# Substitutions in a minibinder against an HxlR-type helix-turn-helix protein

Target, an HTH hxlR-type domain-containing protein: MVTKQLLNGLPEDADLRRADSLAREIFSDVANKWALLIIEALGERTLRFSEVRGEVEGISHKMLTQNLRMLERNGLVDRTVHPTVPPKVEYTLTEPGRALRATVDAICDWTQRHLGHIEGARERFDA

Starting binder, 88 residues: SSIKDEVKEVREEFEEAIEYFKKNGDKENLKMAEDLYALFERLVKDVKNALKKSKNEKEREIVMAILQLFMILIRDLFEFILSSHKSN

The site is mostly helical. Binder helix 3 runs from target R18, L22 and A23 past P96, L100 and T103 to I107 and A121. Helix 2 lies alongside, reaching from target E95 to W110, H114 and H117. All structures and effects on binding described here come from computation, not experiment.

## 1. I to K at position 66

Upon changing I to K at position 66, the complex is predicted to form far less readily. Binder I66, in helix 3, rests against target A99 and L100, whereas the mutant has no reliable placement. The likely cause is the cost of burying a charge in this nonpolar patch. I66 stays.

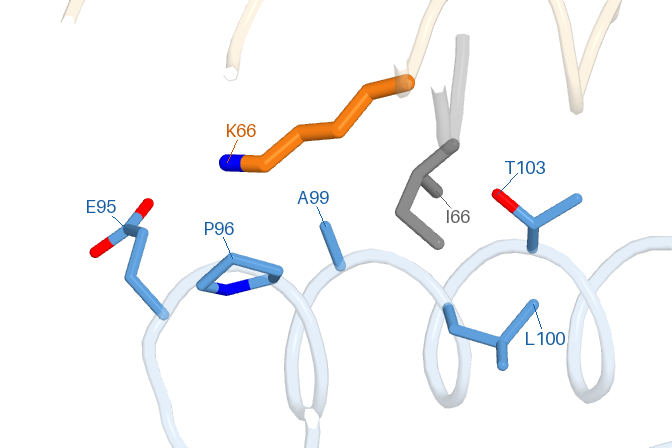
I to K at position 66 near target P96, A99 and L100, with the old side chain gray, the new one orange and target residues blue. Only one of the repeated predictions is pictured each time, with dashes for its possible hydrogen bonds; the text goes by what most predictions agree on, which may be fewer bonds.

## 2. R to F at position 75

It would seem that R to F at position 75 leaves predicted affinity about where it was. Binder R75, in helix 3, makes no lasting target contact, and F75 only grazes target K4. The ring apparently finds too little surface to bury, and the substitution is not kept.

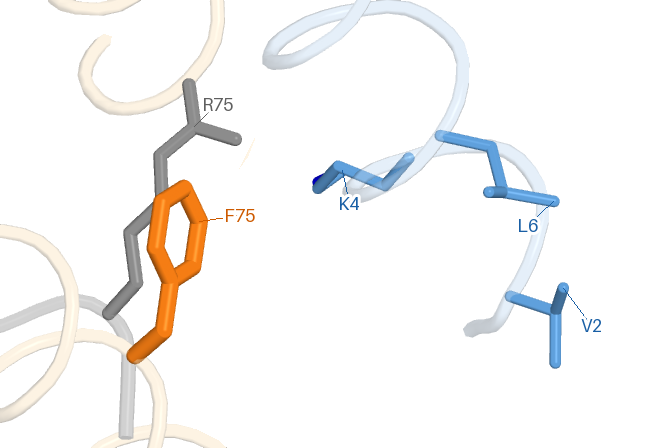
R to F at position 75, with target V2, K4 and L6.

## 3. S to I at position 84

Under S to I at position 84, modelled binding is better. Near the end of helix 3, binder S84 only brushes target H117, A121 and R124, while I84 settles against H117 and A121. The larger, nonpolar side chain plausibly fills space that serine leaves open. Binder M32 also gains target I118, although binder L39 and F80 lose target W110 and A121, respectively. This mutant becomes the best design so far.

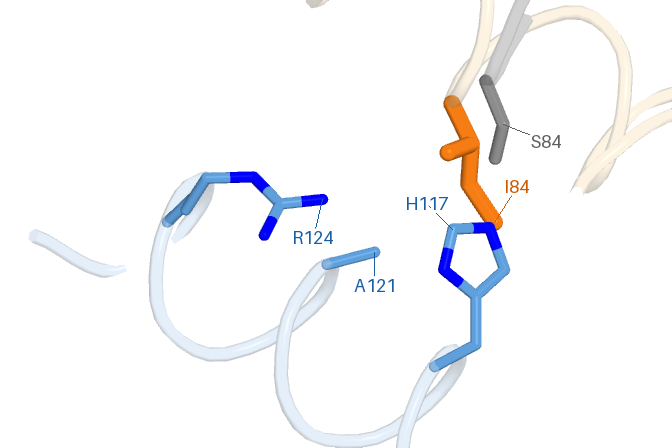
S to I at position 84, with target H117, A121 and R124.

## 4. M to D at position 32 and R to I at position 42

With M to D at position 32 and R to I at position 42, the complex is expected to form much less readily. No dependable pose emerges. In helix 2, binder M32 nestles among target W110, H114, H117 and I118, with a backbone hydrogen bond to W110, while binder R42 just skims target A106. A short, charged aspartate in that cluster is the likelier culprit, though neither change is tested alone. Both are dropped.

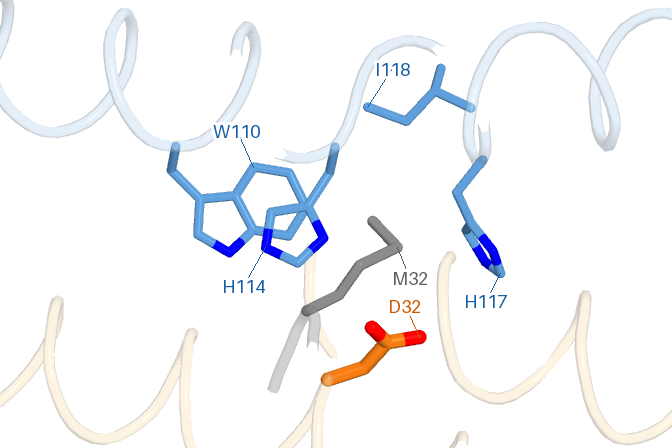
M to D at position 32, with target W110, H114, H117 and I118.

## 5. S to Q at position 54 and K to E at position 55

Together, S to Q at position 54 and K to E at position 55 appear to leave predicted affinity far lower. In the loop before helix 3, binder S54 grazes target E95, and binder K55 forms a salt bridge with target D78. The mutant cannot be placed with confidence. Reversing the charge could turn attraction into repulsion, but Q54 may also contribute. Neither is kept.

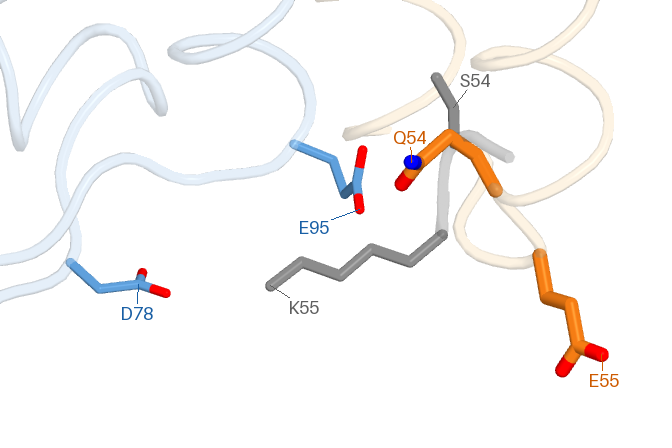
S to Q at position 54 and K to E at position 55, with target D78 and E95.

## 6. E to Y at position 13 and A to K at position 50

Under E to Y at position 13 and A to K at position 50, computed binding is much worse. Binder E13, in helix 1, has no consistent target partner, and A50, in helix 2, lightly touches target E95 and A99. The mutant's pose is uncertain. Lysine may be too long for the space despite the nearby acid, though an effect of Y13 cannot be excluded. The pair is discarded.

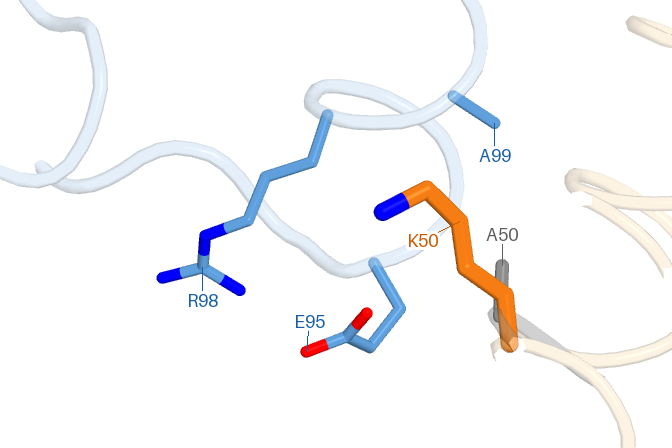
A to K at position 50, overlaid on the earlier design's pose, with target E95, R98 and A99.

## 7. E to I at position 79 and I to L at position 84

Upon changing E to I at position 79 and I to L at position 84, the modelled complex forms about as readily. Position 79, in helix 3, stays clear of the target with either residue. Binder L84 keeps target A121 but loses H117, while binder E13 and L82 pick up target L6. Either aliphatic shape seems acceptable at 84 in this setting. The best design so far retains E79 and I84.

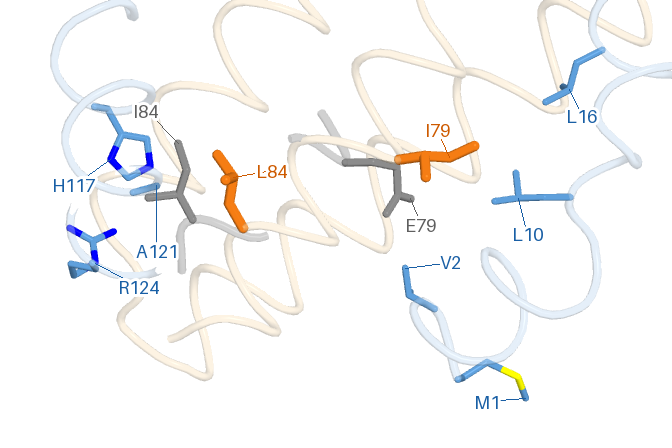
E to I at position 79 and I to L at position 84, with target residues including L16, H117 and A121.

## 8. E to M at position 61 and F to L at position 70

It would seem that E to M at position 61 with F to L at position 70 leaves predicted affinity higher. Both sit in helix 3. Binder E61 by now only skims target R18 and L22, whereas M61 lies against target A19. Binder L70 meets target T103 as F70 did, and binder I66 loses target P96. Methionine may suit the small nonpolar A19, or leucine may fit more comfortably than a ring; the credit cannot be divided. Both are carried forward.

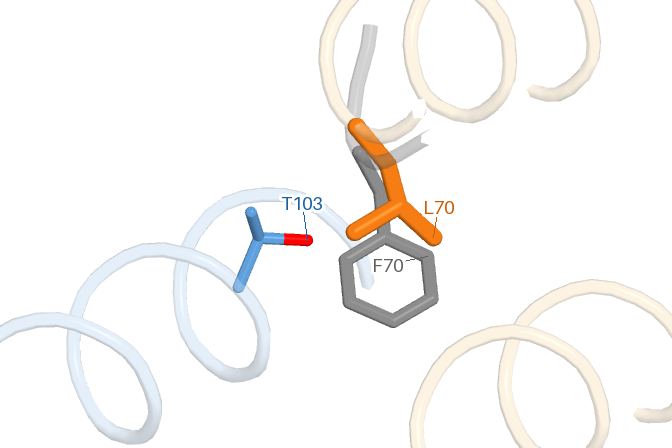
F to L at position 70, with target T103.

## 9. E to Q at position 59 and F to A at position 80

Under E to Q at position 59 and F to A at position 80, predicted binding is far worse. At the start of helix 3, binder Q59 preserves the contact of E59 with target P96. Toward the other end, binder F80 leans on target I118, which A80 cannot reach. Removing the ring is the more evident loss, although the two effects are not separated. Neither is adopted.

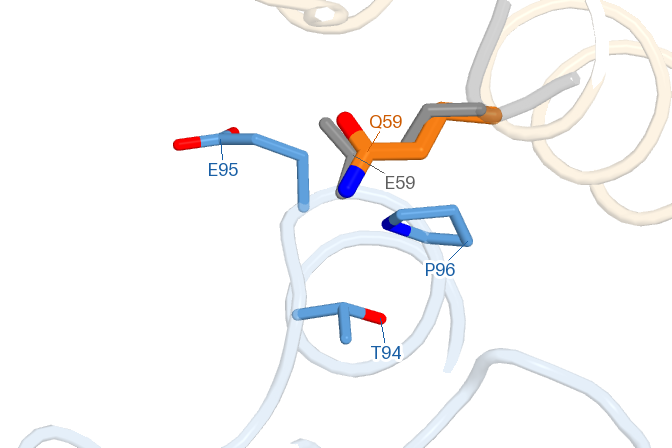
E to Q at position 59, with target T94, E95 and P96.

## 10. A to E at position 65

With A to E at position 65, the complex is predicted to form much less readily. Binder A65, in helix 3, fits against target L22 and A23, while E65 meets L22 and I26, putting a carboxylate among hydrocarbon side chains. Binder L73 gains target F27, but binder L43 and M61 lose target A102 and A19, respectively. Both bulk and charge probably disturb a close fit. A65 stays.

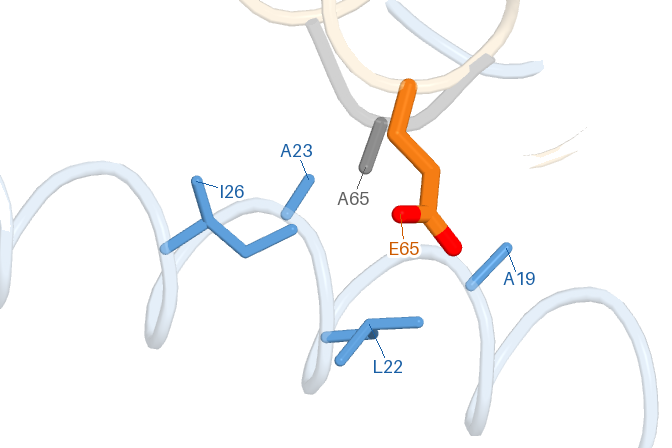
A to E at position 65, with target A19, L22, A23 and I26.

## 11. E to P at position 59 and L to Y at position 70

Combining E to P at position 59 with L to Y at position 70 seems to leave computed affinity far lower. Binder E59 and L70 contact target P96 and T103, respectively, but the mutant has no trustworthy pose. Proline may distort the start of helix 3. Since phenylalanine was accommodated at 70, any trouble there would more likely come from tyrosine's hydroxyl than its ring. Both are dropped.

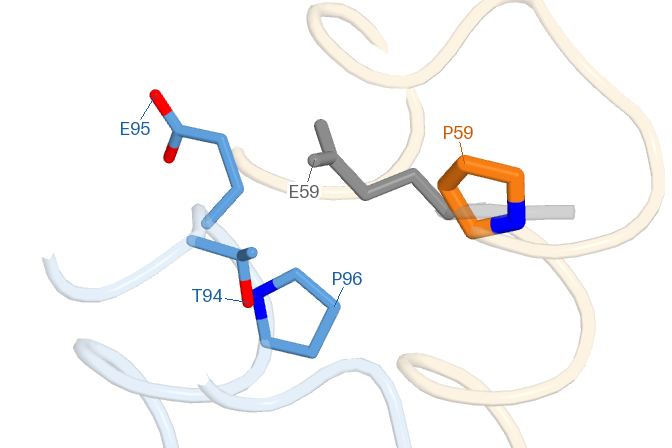
E to P at position 59, with target T94, E95 and P96.

## 12. K to R at position 53 and I to V at position 62

Under K to R at position 53 and I to V at position 62, modelled binding is better. At the end of helix 2, binder R53 lies against target E95 as K53 did. In helix 3, V62 keeps target P96 but gives up the contact of I62 with target G75. Farther away, binder K4 gains a salt bridge with target E12, and binder V7 meets target L6. A smaller residue at 62 might let the binder settle differently, but R53 could equally matter. This is now the best design so far.

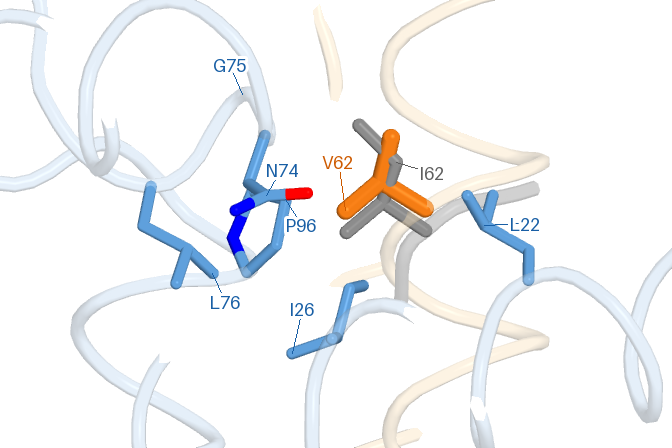
I to V at position 62, with target residues including L22, G75 and P96.

## 13. E to V at position 28 and L to A at position 39

Upon changing E to V at position 28 and L to A at position 39, the complex is expected to form about as readily. In helix 2, binder V28 still touches target H117 but lacks the hydrogen bond of E28. Binder L39 covers target A106 and W110, whereas A39 hardly reaches A106. Some helix 1 contacts also lapse, and binder M61 gains target D15. The contacts do not explain why the losses cost so little. Neither substitution is kept.

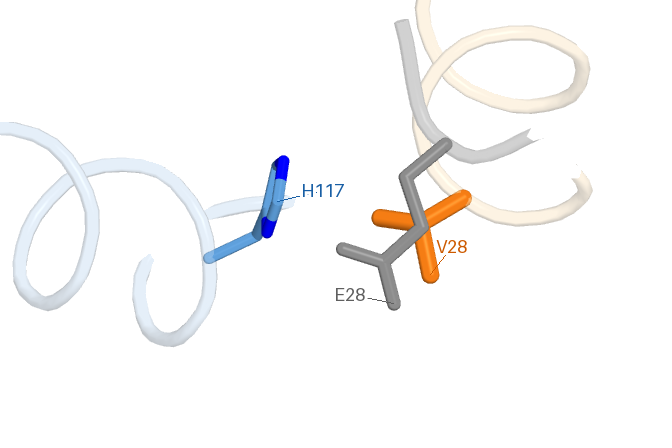
E to V at position 28, with target H117.

## 14. I to V at position 66 and L to I at position 77

It would seem that I to V at position 66 with L to I at position 77 leaves predicted affinity much lower. Both helix 3 positions keep their target partners: P96, A99 and L100 for 66, and I107 and W110 for 77. Binder K4 and V7, however, lose target E12 and L6. The unchanged local contacts explain little, but a shorter or differently branched side chain may fit less snugly. I66 and L77 stay.

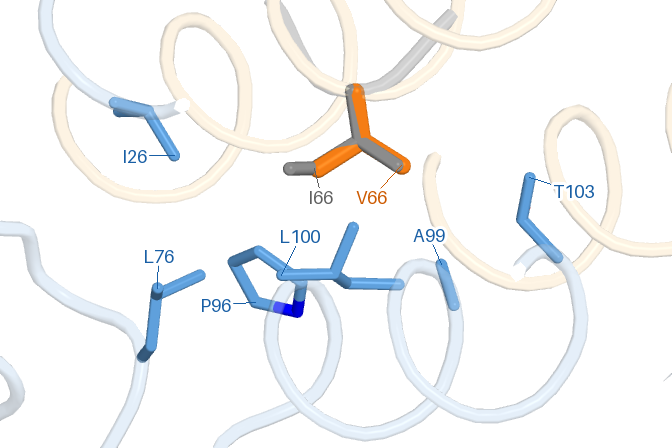
I to V at position 66, with target residues including P96, A99 and L100.

## 15. A to T at position 17 and M to F at position 64

Under A to T at position 17 and M to F at position 64, computed binding is worse. Position 17, in helix 1, engages the target with neither residue. In helix 3, binder M64 rests on target P11, while F64 meets target T3 instead. Binder I3 and K4 lose target L16 and E12. A rigid ring may suit the target's N-terminal region less than flexible methionine, though T17 could affect the binder's own helix. Both are discarded.

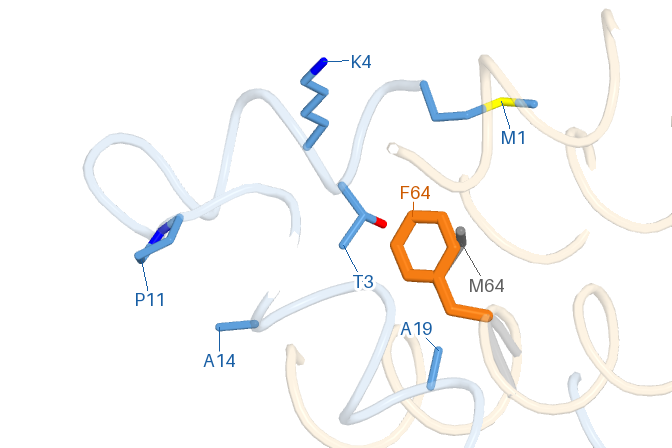
M to F at position 64, with target residues including T3, P11 and A19.

## 16. S to N at position 54 and V to L at position 62

With S to N at position 54 and V to L at position 62, the modelled complex forms far less readily. Binder N54 turns a glancing contact with target E95 into a hydrogen bond, and L62 adds target L22 and G75 to P96. Yet binder E59 comes close to the like-charged target E95, and binder K4 and V7 lose target E12 and L6. Leucine may wedge in awkwardly where the β-branched isoleucine and valine fit, though N54 may share responsibility. Neither is kept.

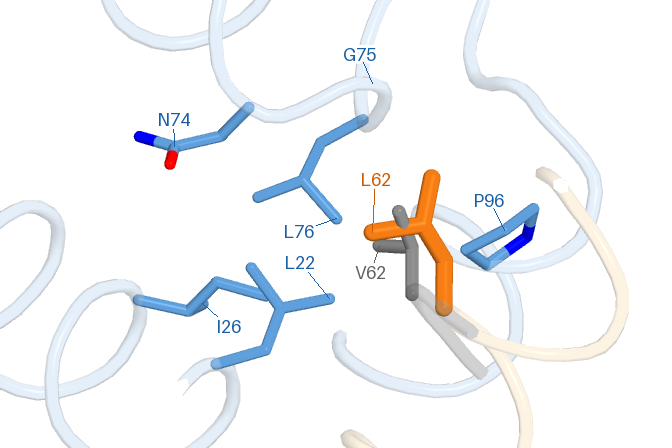
V to L at position 62, with target residues including L22, G75 and P96.

## 17. M to G at position 64

It would seem that M to G at position 64 leaves predicted affinity far lower. Binder G64 has no side chain to reach target P11. The pose shifts, and binder I3 and K4 lose target L16 and E12. Methionine probably helps seat the target's N-terminal region, and glycine may also loosen helix 3. M64 stays.

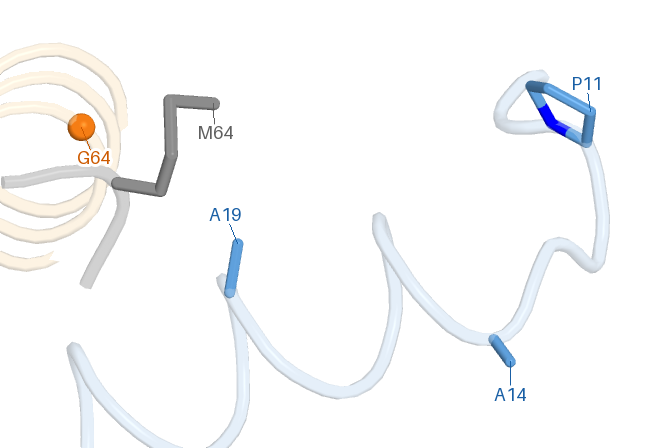
M to G at position 64, with target P11, A14 and A19.

## 18. Q to M at position 68

Under Q to M at position 68, predicted binding is essentially unaffected. Binder Q68, in helix 3, touches target A19, D20 and A23 and hydrogen-bonds to D20. M68 retains A19 and D20 without that bond, and a few contacts lapse elsewhere, including binder L70 with target T103. Nonpolar contact may offset the lost bond. Q68 stays.

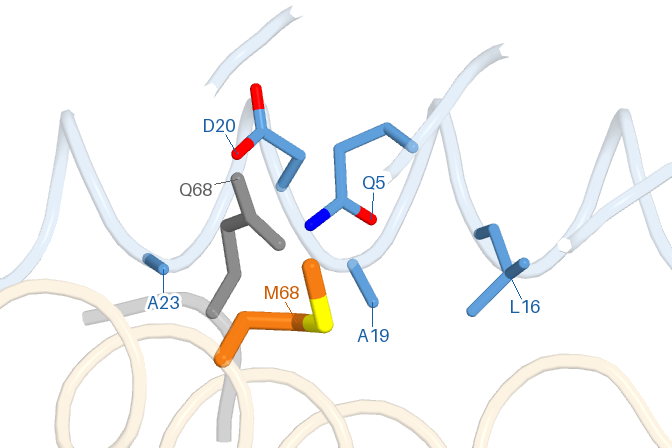
Q to M at position 68, with target Q5, L16, A19, D20 and A23.

## The resulting design

The best design overall carries K to R at position 53, E to M at 61, I to V at 62, F to L at 70 and S to I at 84. It is predicted to bind far better than the starting binder, with a confidently modelled interface.

Final binder: SSIKDEVKEVREEFEEAIEYFKKNGDKENLKMAEDLYALFERLVKDVKNALKRSKNEKERMVVMAILQLLMILIRDLFEFILSIHKSN

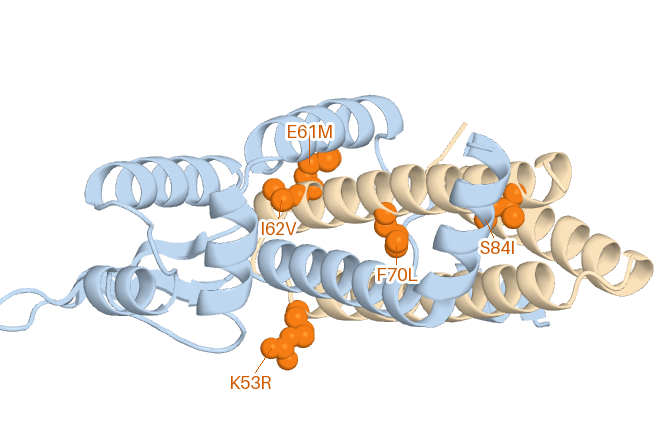
The final complex, with the target pale blue, the binder pale orange and side chains that differ from the start as orange spheres.

## What this target wants

The predictions favor a closely fitted, largely nonpolar face on binder helix 3. Single substitutions give the clearest guidance: methionine at 64 against target P11, small alanine at 65 against target L22 and A23, isoleucine at 66 against target A99 and L100, and an aliphatic side chain at 84 against target A121.

Paired substitutions less directly support binder M32 among target W110, H114 and H117, L77 against target I107 and W110, F80 against target I118, and K55 opposite target D78. M61 with L70, and R53 with V62, are favored as pairs. Binder contacts from K4 to target E12 and from V7 to target L6 accompany the best design, although the V7 contact can lapse without predicted cost. Positions 28, 39, 68, 75 and 79 look more forgiving.

The predictions disfavor lysine at 66, glutamate at 65 and glycine at 64. More tentatively, they argue against acids at 32 and 55, a long side chain at 50, leucine at 62 and removal of the ring at 80. Added contacts or hydrogen bonds do not ensure better predicted binding; side chains that match the size, shape and polarity of the surface they meet seem to count for more.